The target is a cytoplasmic protein from Enterobacteriaceae, or possibly one domain of it. The binding site spans helices, a short strand and loops, where arginines and a lysine lie beside aromatic and aliphatic side chains.

Target sequence: MMNALELQALRRIFDMTIEECTIYITQDNNSATWQRWEAGDIPISPEIIARLKEMKARRQRRINAIVDKINNRIGNNTMRYFPDLSSFQSIYTEGDFIEWKIYQSVAAELFAHDLERLC

Starting nanobody (VHH): EVKLVESGGGLVQPGGSLRLSCAASGFTSGVDDMGWYRQTPGKQRDLVADIFLDGSIYYGDSVKGRFTISRDNTKNTVYLQMNSLKPEDTAVYYCAATPPFKWGTYYWGQGTQVTVSS

A model of the two together, with the target as the first chain:
């Protein structure tokens, strides 16, 4: 299950606007429904909860894979940070908007914990 | 069918060098994570070196400064240049790879023996 505050937090973790969430996650361009979910006015669609949980799980798997390699050592390595989708796709040619946001969220998290420098 | 084929292992004297290669095939969406792990009997596989498609590189502490990982993306091949080899580097070296966006799902080669002994 996912409540309204957890939805708000997750959207910010992925650095997505409500409009972007409706384009890329719900794919219905319905910002009003998303706003009601974040206000707690109506329950979040179970299908959308499942998609968000999968995004969260993919994020965690990449974090774990990198953390295992660096053995929690601070400041030892660098990770790319892609300021726009096109720069991400120049390396990850089949990467979409959601994959880019997951990647960016991981890079920011590891930097915030002093586990990666960004380049 | 995904396949990883290692080559370049062997017997070498302390202070010597070896170069390992691993060719990946069957990855329809390409390869993101490619790397080398090693294992001695009775121990878990330890990271030796890993390189991502984005150019991120990670080394195990005991090999940093002596080993260099590189990749050729046109051949989906990863290389490990091992210099200043020590008896403690003796192990079976395994190639590992993951397709993009499926982190945590590793494919493994059969391993190649590296023996450092006088």
């Amino acid at each position: 299950m996912m409540n309204a505050l957890e939805l708000q937090a997750l959207r910010r973790i992925f650095d997505m606007t409500i409009e972007e969430c409706t384009i890329y996650i719900t794919q219905d361009n319905n910002s009003a429904t998303w706003q009601r979910w974040e206000a707690g006015d109506i329950p979040i669609s179970p299908e959308i909860i499942a998609r968000l949980k999968e995004m969260k799980a993919r994020r965690q798997r990449r974090i774990n894979a990198i953390v295992d390699k660096i053995n929690n050592r601070i400041g030892n390595n660098t990770m790319r940070y892609f300021p726009d989708l096109s720069s991400f796709q120049s390396i990850y040619t089949e990467g979409d908007f959601i994959e880019w946001k997951i990647y960016q969220s991981v890079a920011a998290e590891l930097f915030a914990h002093d586990l990666e420098r960004l380049c | 069918e995904v396949k990883l084929v290692e080559s370049g292992g062997g017997l070498v004297q302390p202070g010597g060098s070896l170069r390992l290669s691993c060719a990946a095939s069957g990855f329809t969406s390409g390869v993101d994570d490619m790397g080398w792990y090693r294992q001695t009997p009775g121990k878990q596989r330890d990271l030796v070196a890993d390189i991502f498609l984005d150019g991120s590189i990670y080394y195990g502490d005991s090999v940093k400064g002596r080993f260099t990982i590189s990749r050729d993306n046109t051949k989906n091949t990863v290389y490990l240049q091992m210099n200043s080899l020590k008896p403690e580097d003796t192990a079976v070296y395994y190639c590992a790879a993951t397709p993009p966006f499926k982190w945590g799902t590793y494919y493994w080669g059969q391993g190649t023996q590296v023996t450092v002994s006088s």

Every complex here is a computed model, and every outcome a prediction rather than a measurement. Each trial alters the baseline, the best design so far. Substituted residues are the nanobody's, and CDR1 to CDR3 are its binding loops. Numbering is sequential along each chain.

## Trial 1: Positions 54 and 102

Problem: In CDR2, Asp54 touches target Arg80 and Tyr92 and hydrogen-bonds to target Tyr103. CDR3's Lys102 has no lasting partner. Is p.Asp54Glu + p.Lys102Glu a stronger binder?

Solution: Yes, it is predicted to be stronger, and becomes the baseline. Glu54 hydrogen-bonds to the target's Arg80 backbone and reaches its Phe82, while Glu102 finds no regular partner here. Longer reach or better charge matching may help, but the two substitutions cannot be separated.

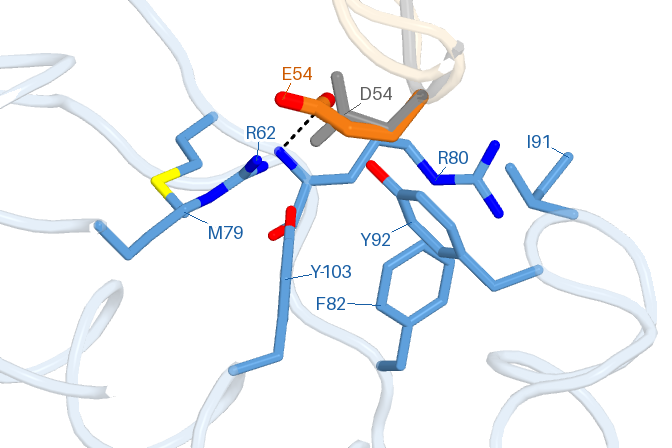
The p.Asp54Glu site, old side chain gray and new orange, with target residues including Arg80, Phe82 and Tyr92 in blue. Throughout, dashed lines are the polar contacts of just the one model drawn; the text follows the consensus of the predictions, so the two can differ.

## Trial 2: Positions 101 and 106

Problem: In CDR3, Phe101 nestles among target Phe88, Tyr92, Gly95 and Glu99, and Tyr106 hydrogen-bonds to target Lys69. With p.Phe101Leu + p.Tyr106Trp, is binding tightened or loosened?

Solution: Greatly loosened, in the prediction. Leu101 gains a backbone hydrogen bond to target Arg58 but leaves target Phe88 and Gly95, and Trp106 only grazes the lysine. Both losses plausibly contribute.

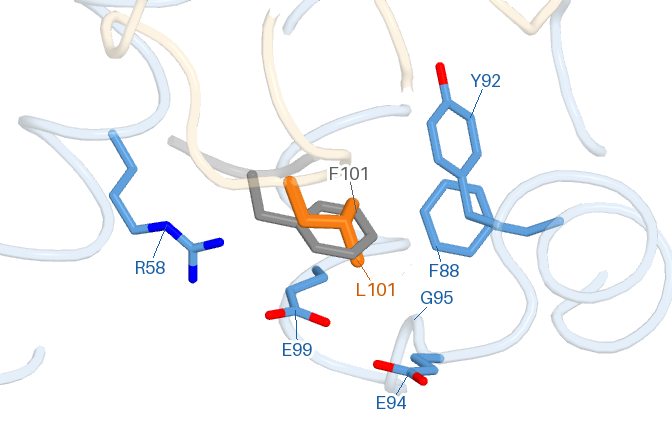
The p.Phe101Leu site with target Phe88, Tyr92 and Glu99.

## Trial 3: Positions 32 and 58

Problem: CDR1's Asp32 forms a salt bridge with target Arg62 and hydrogen-bonds to target Tyr92. CDR2's Tyr58 lies against the target's Ile66, Lys69, Ile70 and Asn77 and hydrogen-bonds to its Glu116. Would p.Asp32Tyr + p.Tyr58Leu lose grip?

Solution: Yes, its predicted grip loosens sharply. The model finds no reliable placement, perhaps because two anchors vanish together.

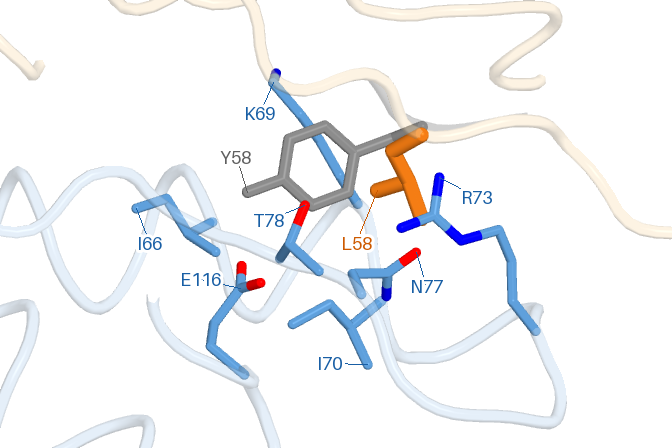
The p.Tyr58Leu substitution laid onto the baseline's pose, with target Ile66, Lys69 and Glu116.

## Trial 4: Position 32

Problem: Asp32 links target Arg62 and Tyr92. Does p.Asp32Pro alone gain or lose affinity?

Solution: It loses a great deal of predicted affinity. Pro32 holds neither partner, suggesting that the carboxylate matters, although proline may also distort the loop.

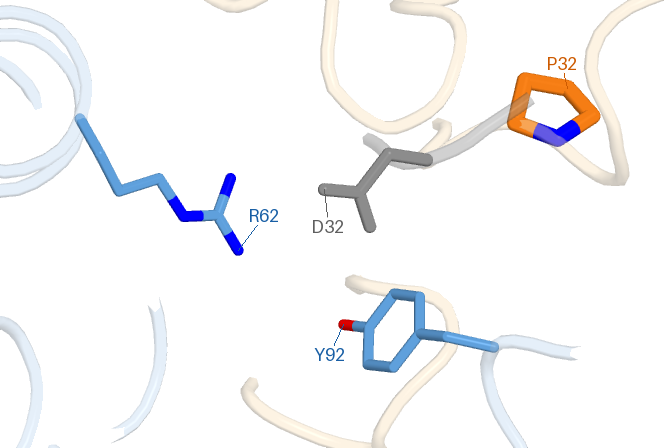
The p.Asp32Pro site with target Arg62 and Tyr92.

## Trial 5: Position 59

Problem: CDR2's Tyr59 only brushes target Arg73. Is p.Tyr59Gln a stronger binder?

Solution: Yes, stronger as modeled, and it joins the baseline. Gln59 merely skims target Ile74, which hardly explains the gain. The effect may be indirect: nanobody Asp33 switches from target Lys69 to Arg62, and nanobody Pro100 meets target Tyr92.

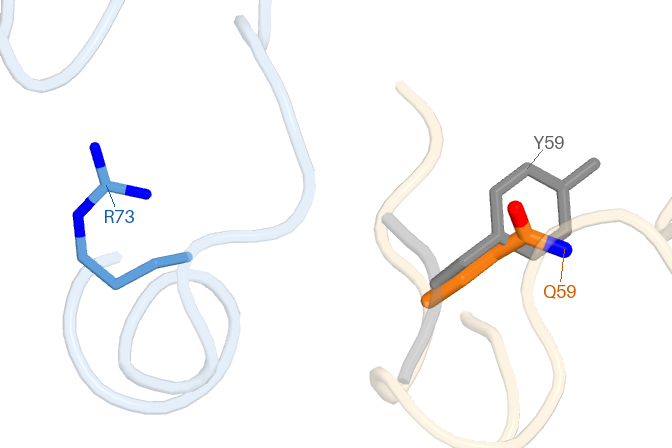
The p.Tyr59Gln site with target Arg73.

## Trial 6: Positions 30 and 59

Problem: CDR1's Gly30 has no stable contact, and Gln59 skims target Ile74. Does p.Gly30Val + p.Gln59Ile tighten or loosen binding?

Solution: It loosens predicted binding. Ile59 rests on target Ile74 and adds backbone hydrogen bonding with target Asn72, so its contacts don't explain the loss. Val30 stays unengaged but may strain a loop suited to glycine.

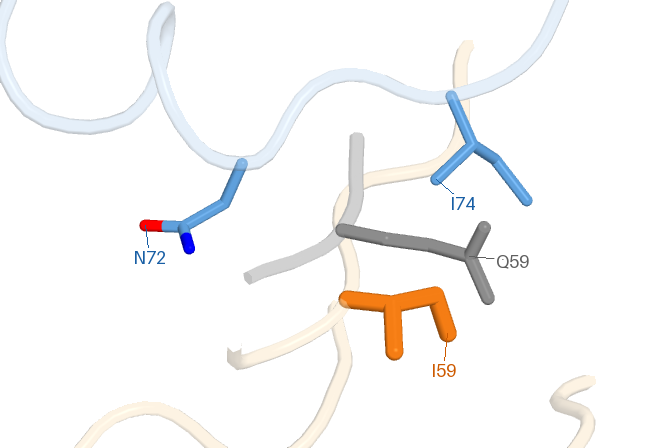
The p.Gln59Ile site with target Asn72 and Ile74.

## Trial 7: Positions 58 and 106

Problem: Tyr58 hydrogen-bonds to target Glu116, and Tyr106 to target Lys69. If p.Tyr58Phe + p.Tyr106Gln were made, would it lose grip?

Solution: Yes, its grip is expected to loosen. Phe58 keeps much of the ring's packing but lacks the hydroxyl, and Gln106 scarcely reaches the lysine. The missing hydrogen bonds are a likely cause.

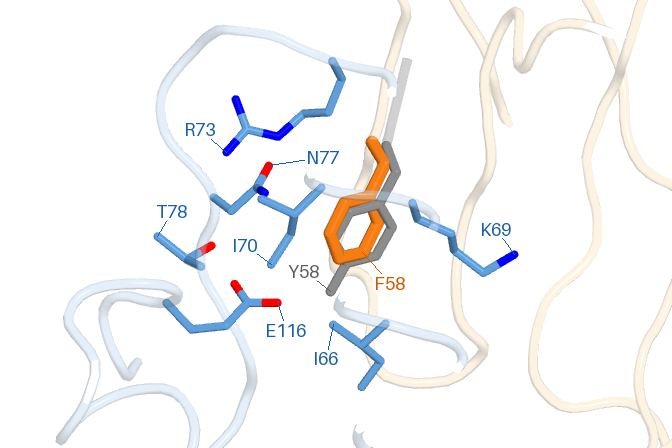
The p.Tyr58Phe site with target Ile66, Ile70 and Glu116.

## Trial 8: Positions 54 and 100

Problem: Nanobody Glu54 contacts target Arg80 and Tyr92, and CDR3's Pro100 leans on the same tyrosine. Does p.Glu54Arg + p.Pro100Glu gain or lose affinity?

Solution: Computed affinity falls steeply, and no trustworthy arrangement emerges. Arg54 might repel target Arg80, though losing proline's rigidity could also hurt.

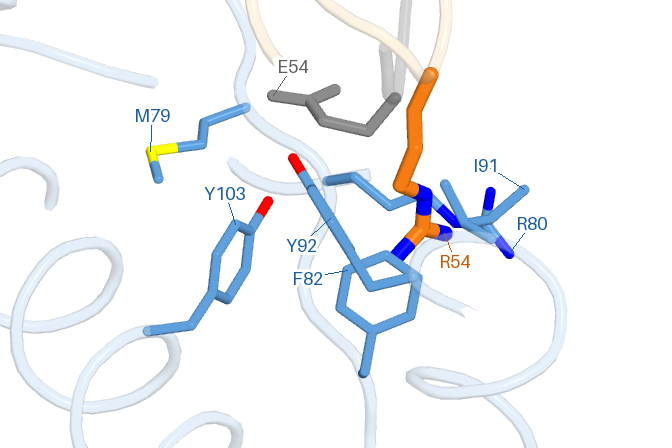
The p.Glu54Arg substitution laid onto the baseline's pose, with target Arg80 and Tyr92.

## Trial 9: Position 53

Problem: CDR2's Leu53 sits against target Ile91 and Tyr92. Is p.Leu53Ile a stronger binder?

Solution: No, it is predicted to be weaker. Ile53 keeps both partners, but its neighbor Phe52 loses target Arg62 and Ile66. Branching nearer the backbone may nudge the loop.

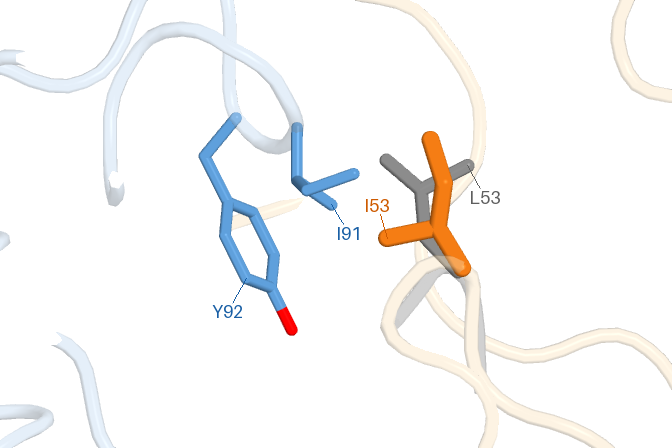
The p.Leu53Ile site with target Ile91 and Tyr92.

## Trial 10: Positions 33 and 103

Problem: CDR1's Asp33 pairs with target Arg62, which CDR3's Trp103 also touches. With p.Asp33Gly + p.Trp103Phe, is binding tightened or loosened?

Solution: Loosened, by the look of the model. Phe103 still meets the arginine, but Gly33 holds nothing, and nanobody Phe52 loses packing. The deleted salt bridge probably contributes.

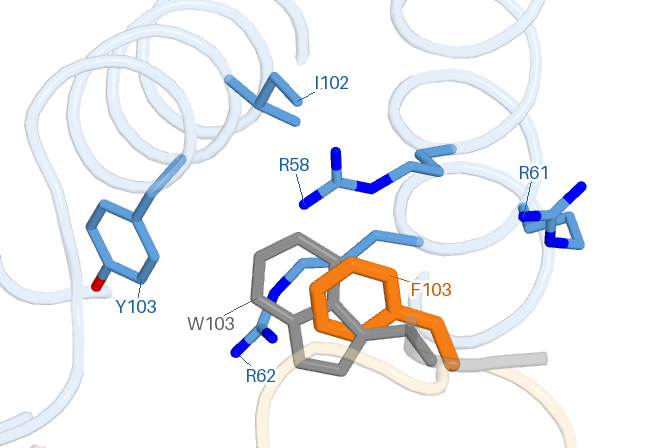
The p.Trp103Phe site with target Arg62, Ile102 and Tyr103.

## Trial 11: Positions 59 and 102

Problem: Gln59 skims target Ile74. In this baseline, Glu102 forms salt bridges with target Arg58 and Arg61, near the target's own Glu54. Would p.Gln59Phe + p.Glu102Trp lose grip?

Solution: No, its predicted grip is about the same, and the baseline stays. Phe59 grazes target Asn71, while Trp102 lies against target Glu54 and Arg58. New packing and relief from repulsion may offset the lost salt bridges.

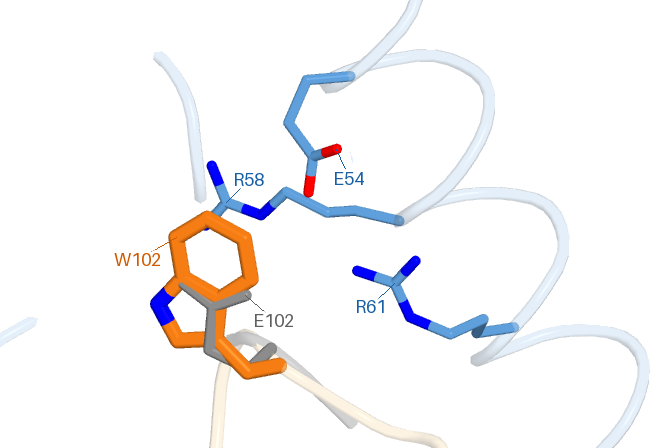
The p.Glu102Trp site with target Glu54, Arg58 and Arg61.

## Trial 12: Positions 56 and 101

Problem: CDR2's Ser56 hydrogen-bonds to the backbone of target Thr78, and Phe101 covers the patch around target Phe88 and Tyr92. Does p.Ser56His + p.Phe101Gln gain or lose affinity?

Solution: It suffers a large predicted loss. His56 keeps that bond and adds one to target Glu116, but Gln101 retains only target Glu99. The lost aromatic packing likely outweighs the polar gains.

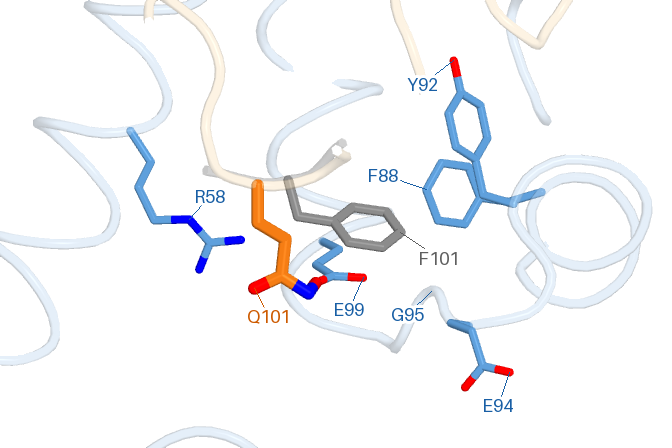
The p.Phe101Gln site with target Phe88, Tyr92 and Glu99.

## Trial 13: Positions 52 and 59

Problem: CDR2's Phe52 touches target Arg62, Ile66 and Lys69, while Gln59 skims target Ile74. Is p.Phe52Ile + p.Gln59Ile a stronger binder?

Solution: Yes, it is computed to be stronger, and both substitutions enter the baseline. Ile52 touches only target Lys69, and Ile59 brushes target Arg73. Nanobody Asp33 now bridges both target Arg62 and Lys69, perhaps given room by the smaller residue 52. Ile59 also appeared in trial 6's weaker variant, so the accompanying substitution seems to matter.

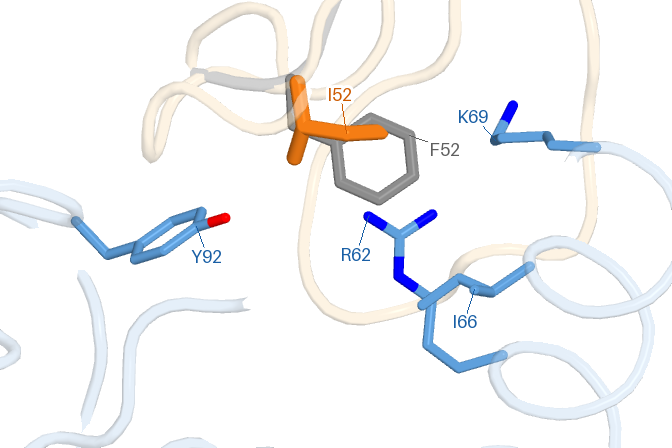
The p.Phe52Ile site with target Arg62, Ile66 and Lys69.

## Trial 14: Positions 32 and 58

Problem: Asp32 still holds target Arg62 and Tyr92, and Tyr58 still bonds to target Glu116. Does p.Asp32Tyr + p.Tyr58His tighten or loosen binding?

Solution: It loosens modeled binding severely, leaving the placement uncertain. Tyr32, shared with trial 3, is a suspect, but both variants also remove Tyr58.

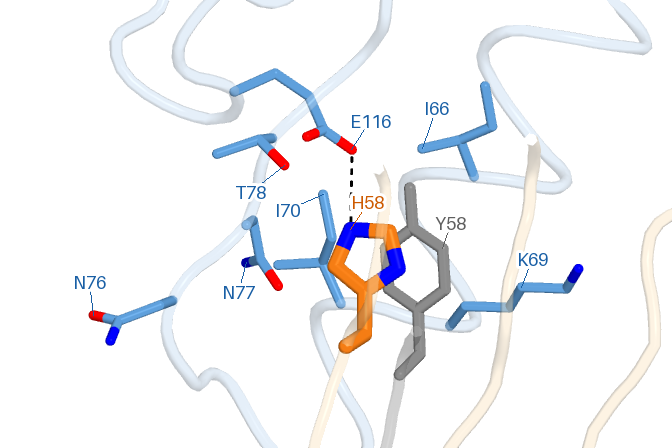
The p.Tyr58His substitution laid onto the baseline's pose, with target Ile66, Lys69 and Glu116.

## Trial 15: Positions 32 and 106

Problem: Asp32 engages target Arg62 and Tyr92, and Tyr106 bonds to target Lys69. Would p.Asp32Trp + p.Tyr106Ile lose grip?

Solution: Yes, a looser grip is predicted. Neither new residue keeps a partner, the nanobody shifts, and its Asp33, Leu47 and Asp50 lose interactions with target Lys69. The replaced polar groups may help set its orientation.

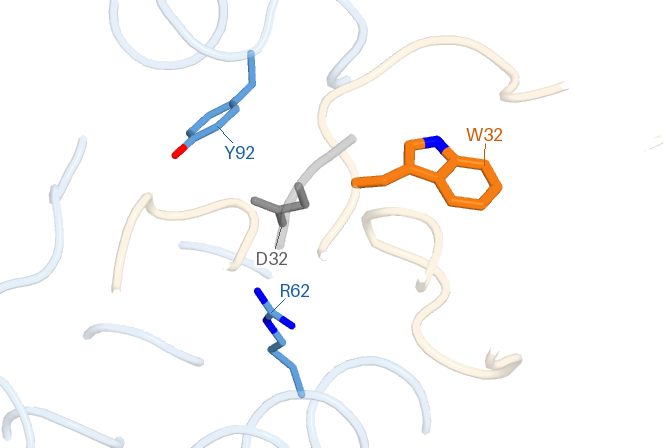
The p.Asp32Trp site with target Arg62 and Tyr92.

## Trial 16: Position 100

Problem: Pro100 leans on target Tyr92. Does p.Pro100Ala gain or lose affinity?

Solution: It loses predicted affinity. Ala100 hardly reaches the tyrosine, and nanobody Glu102 loses its salt bridge to target Arg58. Proline probably supplies both packing and loop shape.

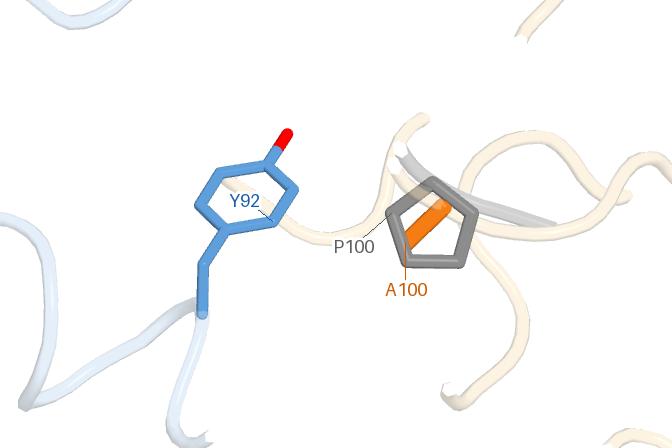
The p.Pro100Ala site with target Tyr92.

## The resulting nanobody

The overall best design comes from trial 13. It carries p.Phe52Ile + p.Asp54Glu + p.Tyr59Ile + p.Lys102Glu and is predicted to bind far better than the start, with a confidently modeled interface.

Final sequence: EVKLVESGGGLVQPGGSLRLSCAASGFTSGVDDMGWYRQTPGKQRDLVADIILEGSIYIGDSVKGRFTISRDNTKNTVYLQMNSLKPEDTAVYYCAATPPFEWGTYYWGQGTQVTVSS

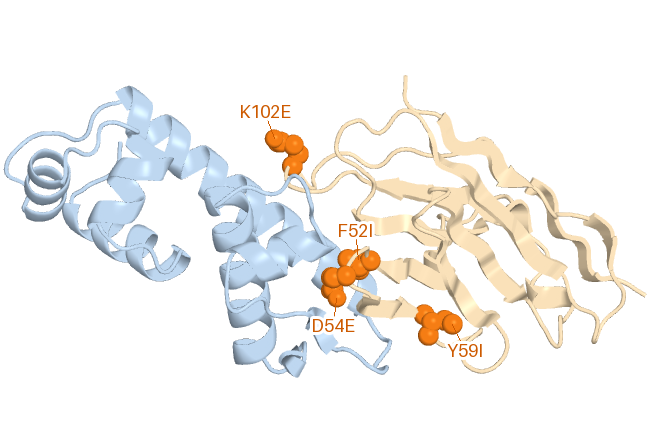
The whole final complex, target pale blue and nanobody pale orange, with side chains that differ from the start as orange spheres.

## What this target wants

The predictions favor acidic side chains facing the target's basic ones. Nanobody Asp32, Asp33 and Asp50 surround target Arg62 and Lys69, and nanobody Glu54 reaches the backbone of target Arg80. Nanobody Glu102 pairs with target Arg58 and Arg61, though a variant with tryptophan there fares similarly.

They also favor closely fitted nonpolar groups around target Tyr92, supplied by nanobody Leu53, Pro100 and Phe101. Tyrosines at nanobody positions 58 and 106 offer hydrogen bonds to target Glu116 and Lys69, respectively. Nanobody position 52 can be aliphatic, and peripheral position 59 accepts varied side chains.

The models argue against replacing the nanobody's Asp32, Tyr58 or Phe101, or placing positive charge beside target Arg80, although most of that evidence comes from paired substitutions. Even modest changes of shape at nanobody positions 53 and 100 cost predicted affinity.